Side-chain changes in a minibinder against a Streptomyces DUF4440 domain-containing protein

The surface that the binder covered on its target, a DUF4440 domain-containing protein from Streptomyces, ran from one face of a helix, across neighbouring strands and a short loop, to a proline-containing loop near the C terminus. It was largely nonpolar, with a few polar side chains among the hydrophobic ones.

Target sequence: MDRAEITDLLDRYLRSLDEGIFDEAWARAFHTEEVTAVMPAGTVHGRDALLASVSQAMALFDRTVHLGTNAVIEIDGDRATARGAQLSTHVLAGGSGALFISAGHADSELVRTPDGWRISASSLRIAWTQGTPPRMATGPGTERRDTA

Starting binder sequence: MEEEFKELKEKLKKIGFGPGFEFVFMNGLWILFNAKNEEVAKDIYENVKEVLEAQLKEAEGEKKERIEEFLKTLKDYYELVKEELSQ

The 87-residue binder met this surface with two helices. Its second helix lay against the target helix from Ala49 to Leu60 and the region around target Pro40 and Ala41, and also reached the target loop from Pro133 to Thr138. Its third helix ran along that loop. All structures and binding effects described here were computed, and only experiment could confirm them. In each round, changes were made to the best binder so far, called the reference, which was initially the starting design.

1. P19H and F23H replaced two residues of the second helix. Binder Pro19 had touched target Ala49 and made a backbone hydrogen bond to target Ser53, while binder Phe23 had nestled among target Met39, Ala41, Val44, Ser53 and Ala57. Predicted affinity fell sharply. The variant could not be placed reliably, perhaps because histidine was too polar for the mostly hydrophobic patch around position 23.

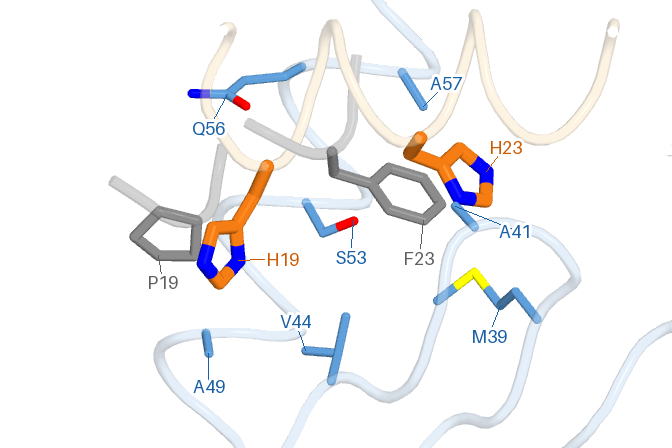
Changes F23H and P19H, with old side chains in gray, new ones in orange, and target Met39, Ala41, Val44, Ala49, Ser53, Gln56 and Ala57 in blue. Throughout, dashed lines are the polar contacts of just the one model drawn; the text follows the consensus of the predictions, so the two can differ.

2. P19H was next paired with G20T. Binder Pro19 had rested on target Ala49, and the adjacent Gly20 had only grazed target Ala52, Ser53 and Gln56. The pair was computed to be strongly unfavorable, and no dependable binding mode emerged. Two larger side chains may have crowded the approach to the target helix.

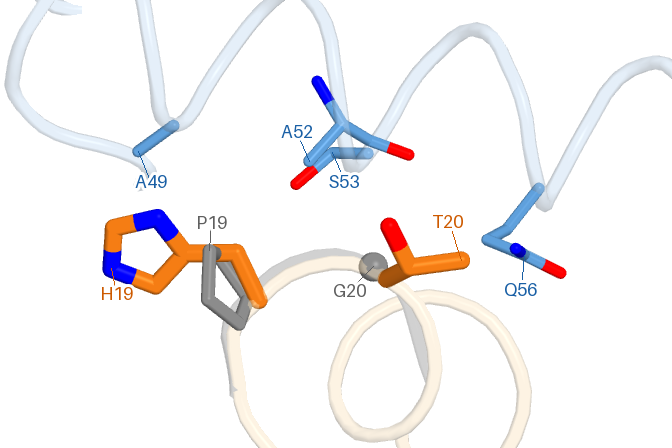
G20T and P19H overlaid on the reference pose, near target Ala49, Ala52, Ser53 and Gln56.

3. I31T and N47Y both faced the target's C-terminal loop. Binder Ile31 had lain against target Pro133 and Pro134, and binder Asn47 against target Arg135 and Met136, hydrogen bonding to the latter's backbone. Predicted binding was greatly reduced, and the complex was uncertain. Threonine probably offered the prolines too little nonpolar surface, and tyrosine may have been too bulky to preserve the hydrogen bond.

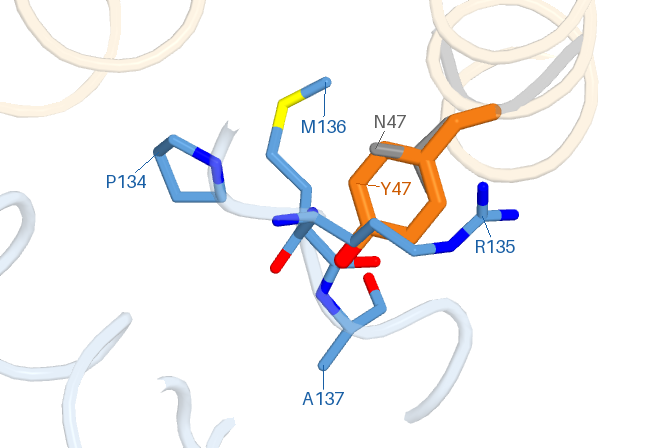
N47Y overlaid on the reference pose, beside target Pro134, Arg135, Met136 and Ala137.

4. F21Y and D43Y introduced two tyrosines. Binder Phe21 had leaned on target Gln56, and binder Asp43 had formed a salt bridge with target Arg135. By the score, the variant was far inferior. Its position was unresolved, so the loss of the charge pair and the added bulk both remained possible causes.

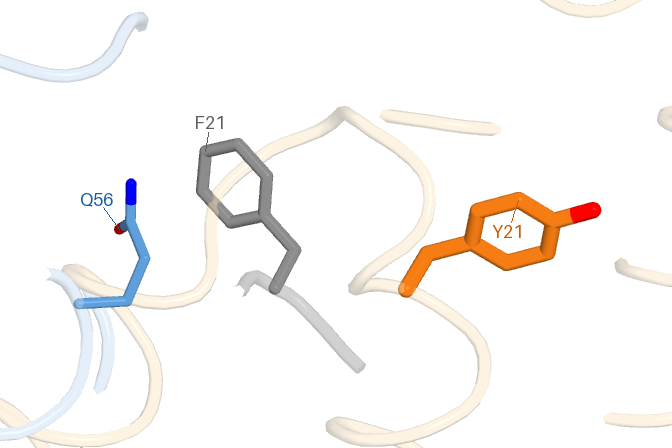
F21Y overlaid on the reference pose, next to target Gln56.

5. F21Y was then combined with F25P, altering the binder rings that had contacted target Gln56 and Met136, respectively. Predicted affinity decreased steeply, and no trustworthy interface was obtained. Proline lacks the amide hydrogen needed within a helix and may have distorted the second helix, although the tyrosine could also have contributed.

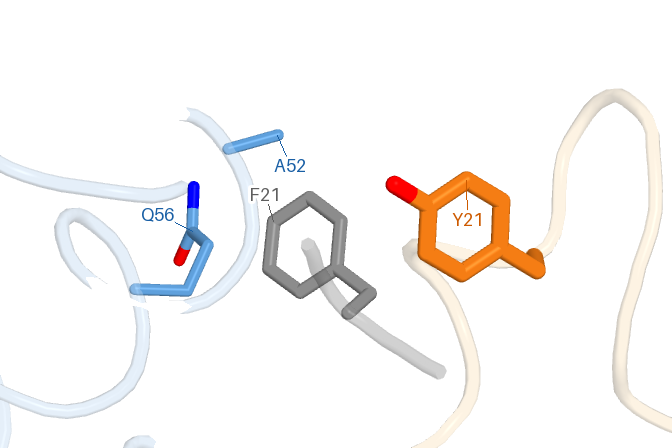
F21Y overlaid on the reference pose, with target Ala52 and Gln56.

6. M26F and N47D changed binder Met26, which had covered target Ala41, and binder Asn47, the partner of the target Met136 backbone. The combination was computed to be highly unfavorable. There were no reliable contacts to explain it, but a rigid ring may have fitted less easily over target Ala41 than flexible methionine did.

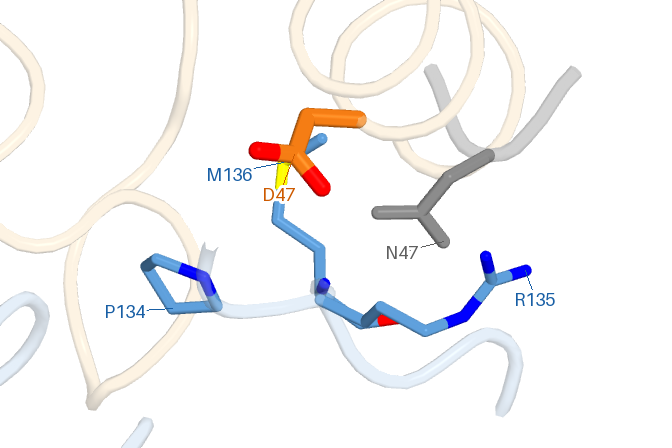
N47D overlaid on the reference pose, near target Pro134, Arg135 and Met136.

7. F21S and I31F removed one aromatic ring and added another. Binder Phe21 had touched target Gln56, and binder Ile31 had touched target Pro133 and Pro134. Predicted affinity rose substantially, and both changes entered the reference. Binder Ser21 made a backbone hydrogen bond to target Gln56, while binder Phe31 kept both prolines and also reached target Phe100. Binder Val24 lost contact with target Leu60. Aromatic rings stack well against prolines and other rings, which plausibly helped, but neither change was tested alone.

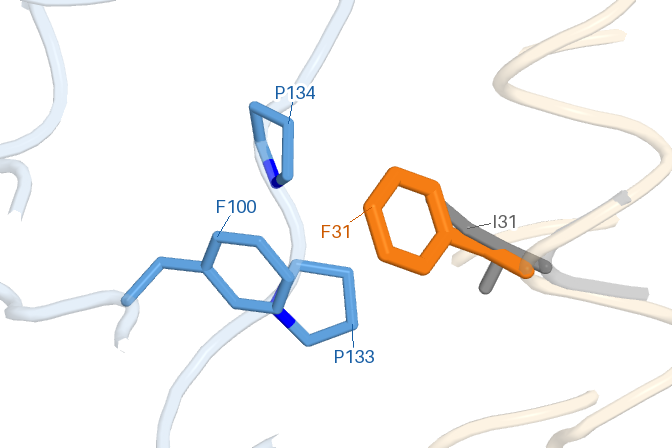
I31F with target Phe100, Pro133 and Pro134.

8. P19A and F31L replaced the binder proline beside target Ala49 and Ser53 and the ring that met target Phe100, Pro133 and Pro134. Predicted binding was reduced. Binder Ala19 still touched target Ala49 but lacked the hydrogen bond to Ser53, and binder Leu31 retained all three partners. Binder Gly18 and Ser21 gained hydrogen bonds to target Asp146. A looser backbone at position 19 or the lack of a flat ring at position 31 may have outweighed these additions.

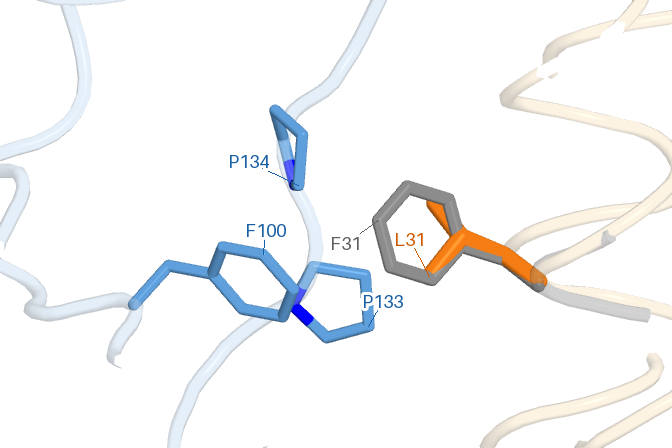
F31L against target Phe100, Pro133 and Pro134.

9. N27Q lengthened binder Asn27, which had contacted target Ala41, and V40E replaced binder Val40, a third-helix residue that had scarcely reached target Pro133. The variant was superior by the score and became the reference. Binder Gln27 only brushed target Ala41, Ala57, Leu60 and Pro134, whereas binder Glu40 settled against target Pro133. Lys36, in a binder loop, gained a hydrogen bond to target Thr129. The longer reach of glutamate and this new bond may explain the gain, though the two changes were not separated.

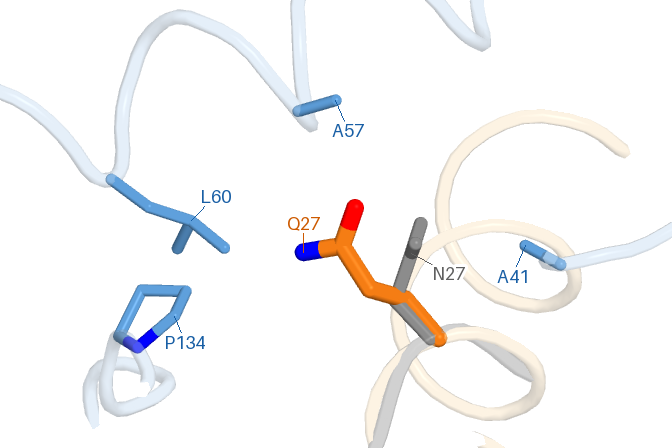
N27Q among target Ala41, Ala57, Leu60 and Pro134.

10. W30Y and D43E each preserved the chemical class of a residue. Binder Trp30 had spanned target Pro40 and Ile126, while binder Asp43 by now made only marginal contact with target Arg135. Predicted affinity fell a long way, leaving no well-defined complex. The smaller tyrosine ring may have failed to cover both of tryptophan's partners.

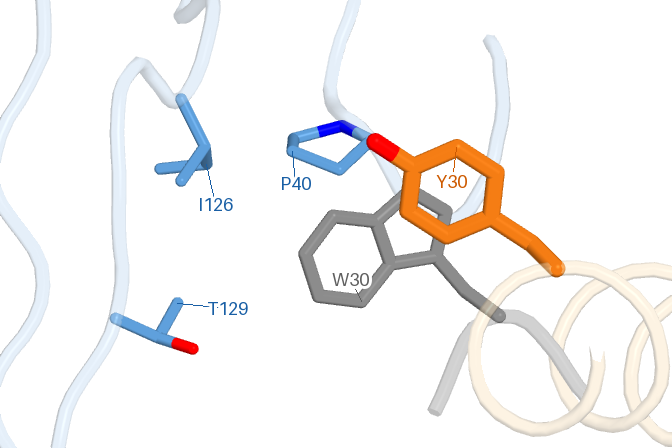
W30Y overlaid on the reference pose, beside target Pro40, Ile126 and Thr129.

11. F25W enlarged binder Phe25, which had rested on target Met136, and Q27K put a charge where binder Gln27 had lightly touched target Ala41, Ala57, Leu60 and Pro134. These changes were computed to be very unfavorable, and the binder's placement was doubtful. Tryptophan may have crowded the methionine, or lysine may have been poorly solvated in such nonpolar surroundings.

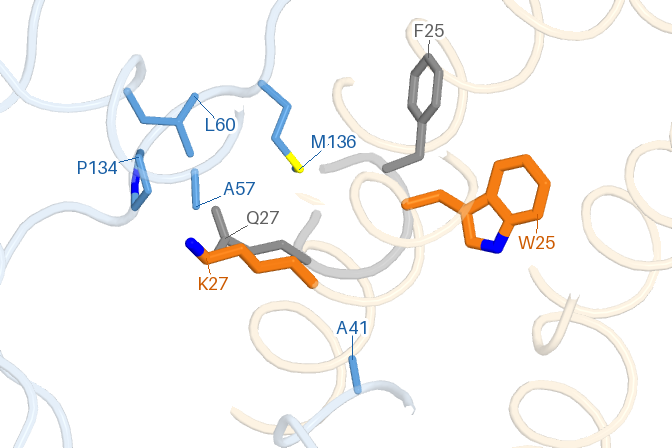
Q27K and F25W with target Ala41, Ala57, Leu60, Pro134 and Met136.

12. W30M and F31V exchanged adjacent binder rings for nonaromatic side chains. Trp30 had covered target Pro40 and Ile126, and Phe31 had covered target Phe100, Pro133 and Pro134. Predicted binding was severely reduced. No credible arrangement was found, which suggested that hydrophobicity alone could not replace the size and shape of one or both rings.

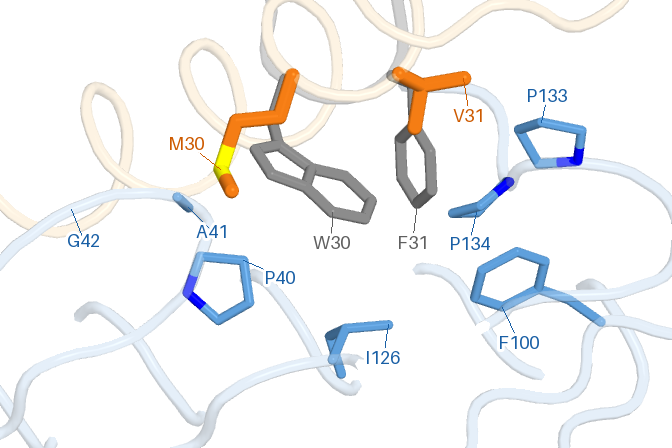
F31V and W30M overlaid on the reference pose, with target Pro40, Phe100, Ile126, Pro133 and Pro134.

13. G20N added a side chain at binder Gly20, which had skimmed target Ala52, Ser53 and Gln56, and N47K replaced the binder asparagine lying on target Arg135 and Met136. The result was markedly inferior by the score and had no settled binding mode. Asparagine may have lacked room beside the target helix, and the target arginine may have repelled the lysine.

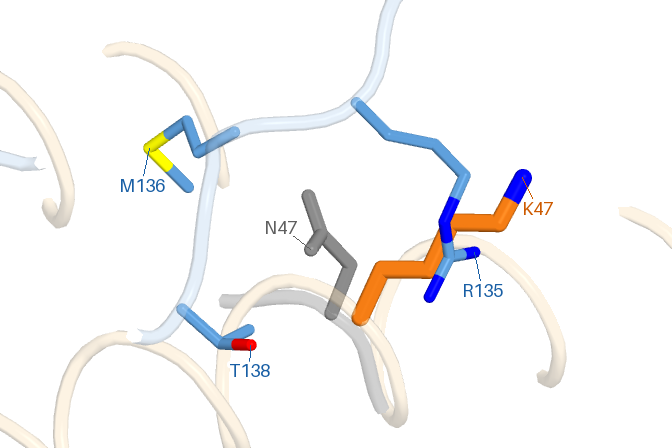
N47K overlaid on the reference pose, near target Arg135, Met136 and Thr138.

14. W30S and N47A shortened binder Trp30, the partner of target Pro40 and Ile126, and binder Asn47, which had hydrogen bonded to target Met136. A large decrease in predicted affinity followed, and the interface could not be modelled with confidence. Removing a broad nonpolar surface together with a polar anchor probably left too little to position the binder.

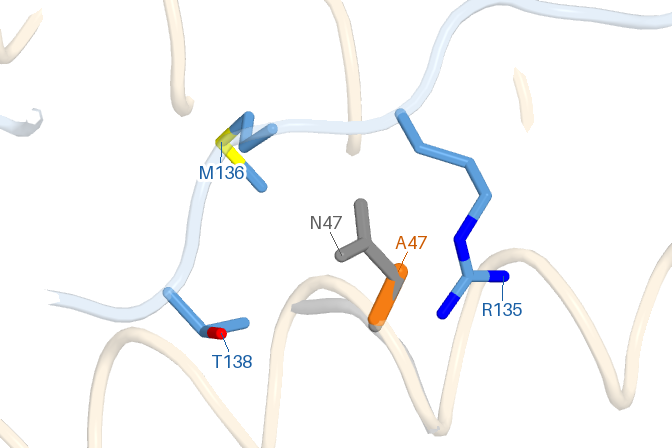
N47A overlaid on the reference pose, with target Arg135, Met136 and Thr138.

15. S21T and N47D altered binder Ser21 and Asn47, which had hydrogen bonded to target Gln56 and Met136, respectively. Predicted affinity decreased. Binder Asp47 kept the asparagine's contacts, including its hydrogen bond, but binder Thr21 lost the bond to target Gln56, and binder Glu50 no longer touched target Thr138. The branched threonine may have shifted the local backbone, although a cost from the aspartate's charge could not be excluded.

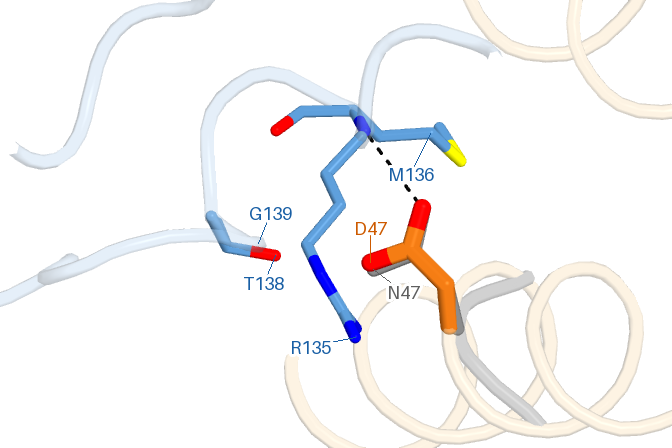
N47D beside target Arg135, Met136, Thr138 and Gly139.

16. G20T and F23M changed binder Gly20, which had lain just off the target helix, and binder Phe23, which had contacted target Met39, Ala41, Val44, Ser53 and Ala57. The pair was computed to be strongly unfavorable. Binder Met23 reached only target Ala41 and Gly42, and binder Thr20 hardly met target Ala52 and Gln56. Binder Pro19 also left target Ala49, and binder Ser21 lost its bond to target Gln56. This end of the binder had apparently loosened from the target helix, through added bulk, loss of the ring, or both.

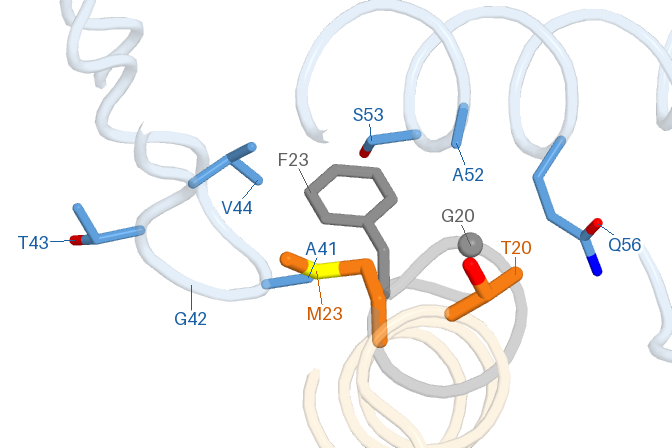
F23M and G20T with target Ala41, Gly42, Thr43, Val44, Ala52, Ser53 and Gln56.

17. F31Y added a hydroxyl to the binder ring facing target Phe100, Pro133 and Pro134. K36D reversed the charge of binder Lys36, which had hydrogen bonded to the backbone and side chain of target Thr129. Predicted binding was much reduced. Binder Tyr31 kept the same partners and binder Gln27 moved against target Ala41, but binder Asp36 made no lasting contact. Short aspartate cannot donate hydrogen bonds as lysine does, which was a likely cause, though burying the tyrosine hydroxyl may also have been costly.

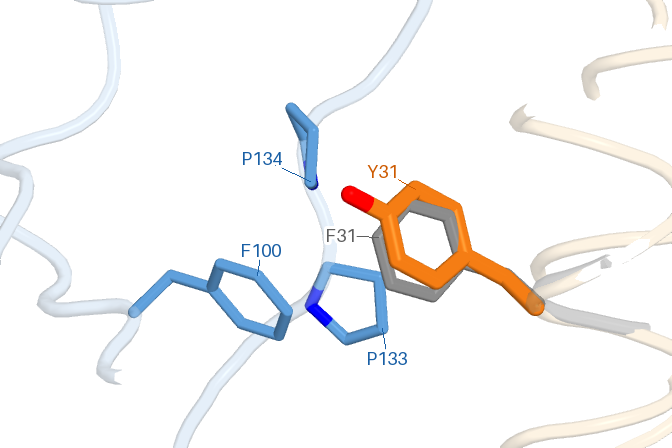
F31Y next to target Phe100, Pro133 and Pro134.

The best design overall was the reference established in round 9. It carried F21S, N27Q, I31F and V40E, was far superior to the starting design by the score, and had a confidently predicted interface.

Final binder sequence: MEEEFKELKEKLKKIGFGPGSEFVFMQGLWFLFNAKNEEEAKDIYENVKEVLEAQLKEAEGEKKERIEEFLKTLKDYYELVKEELSQ

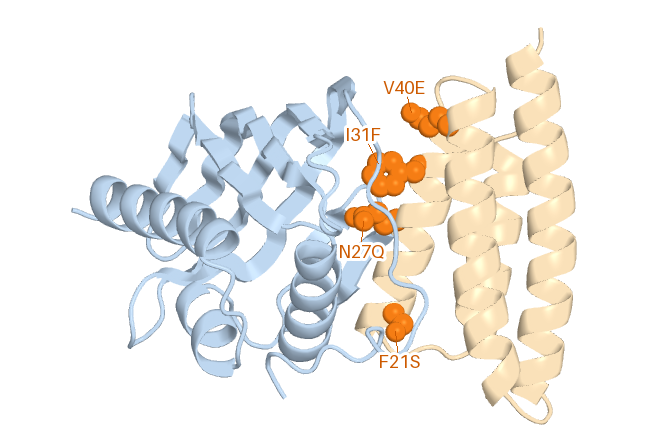
The final complex, with the target in pale blue, the binder in pale orange and the side chains that differ from the start as orange spheres.

For this target, the predictions favored a binder helix bearing large aromatic side chains: Phe23 between the target helix and the Met39 to Val44 segment, Trp30 over target Pro40 and Ile126, and Phe31 against target Phe100, Pro133 and Pro134. Nonpolar binder residues Val24, Phe25, Val48 and Val51 surrounded target Met136, and binder Met26 covered target Ala41. Beside the target helix, the favored binder residues were the compact Pro19, Gly20 and Ser21. Polar side chains completed the interface, with a short hydrogen-bonding residue at binder position 47 for the target Met136 backbone, a long donor at position 36 for target Thr129, and glutamate at position 40 against target Pro133.

The predictions argued against smaller or more polar replacements for the three aromatic anchors, added bulk at binder positions 20, 25 and 26, proline in the middle of the second helix, lysine at position 27, aspartate at position 36, and large side chains or alanine at position 47. Because every round combined two changes, each of these preferences remained an inference from paired results.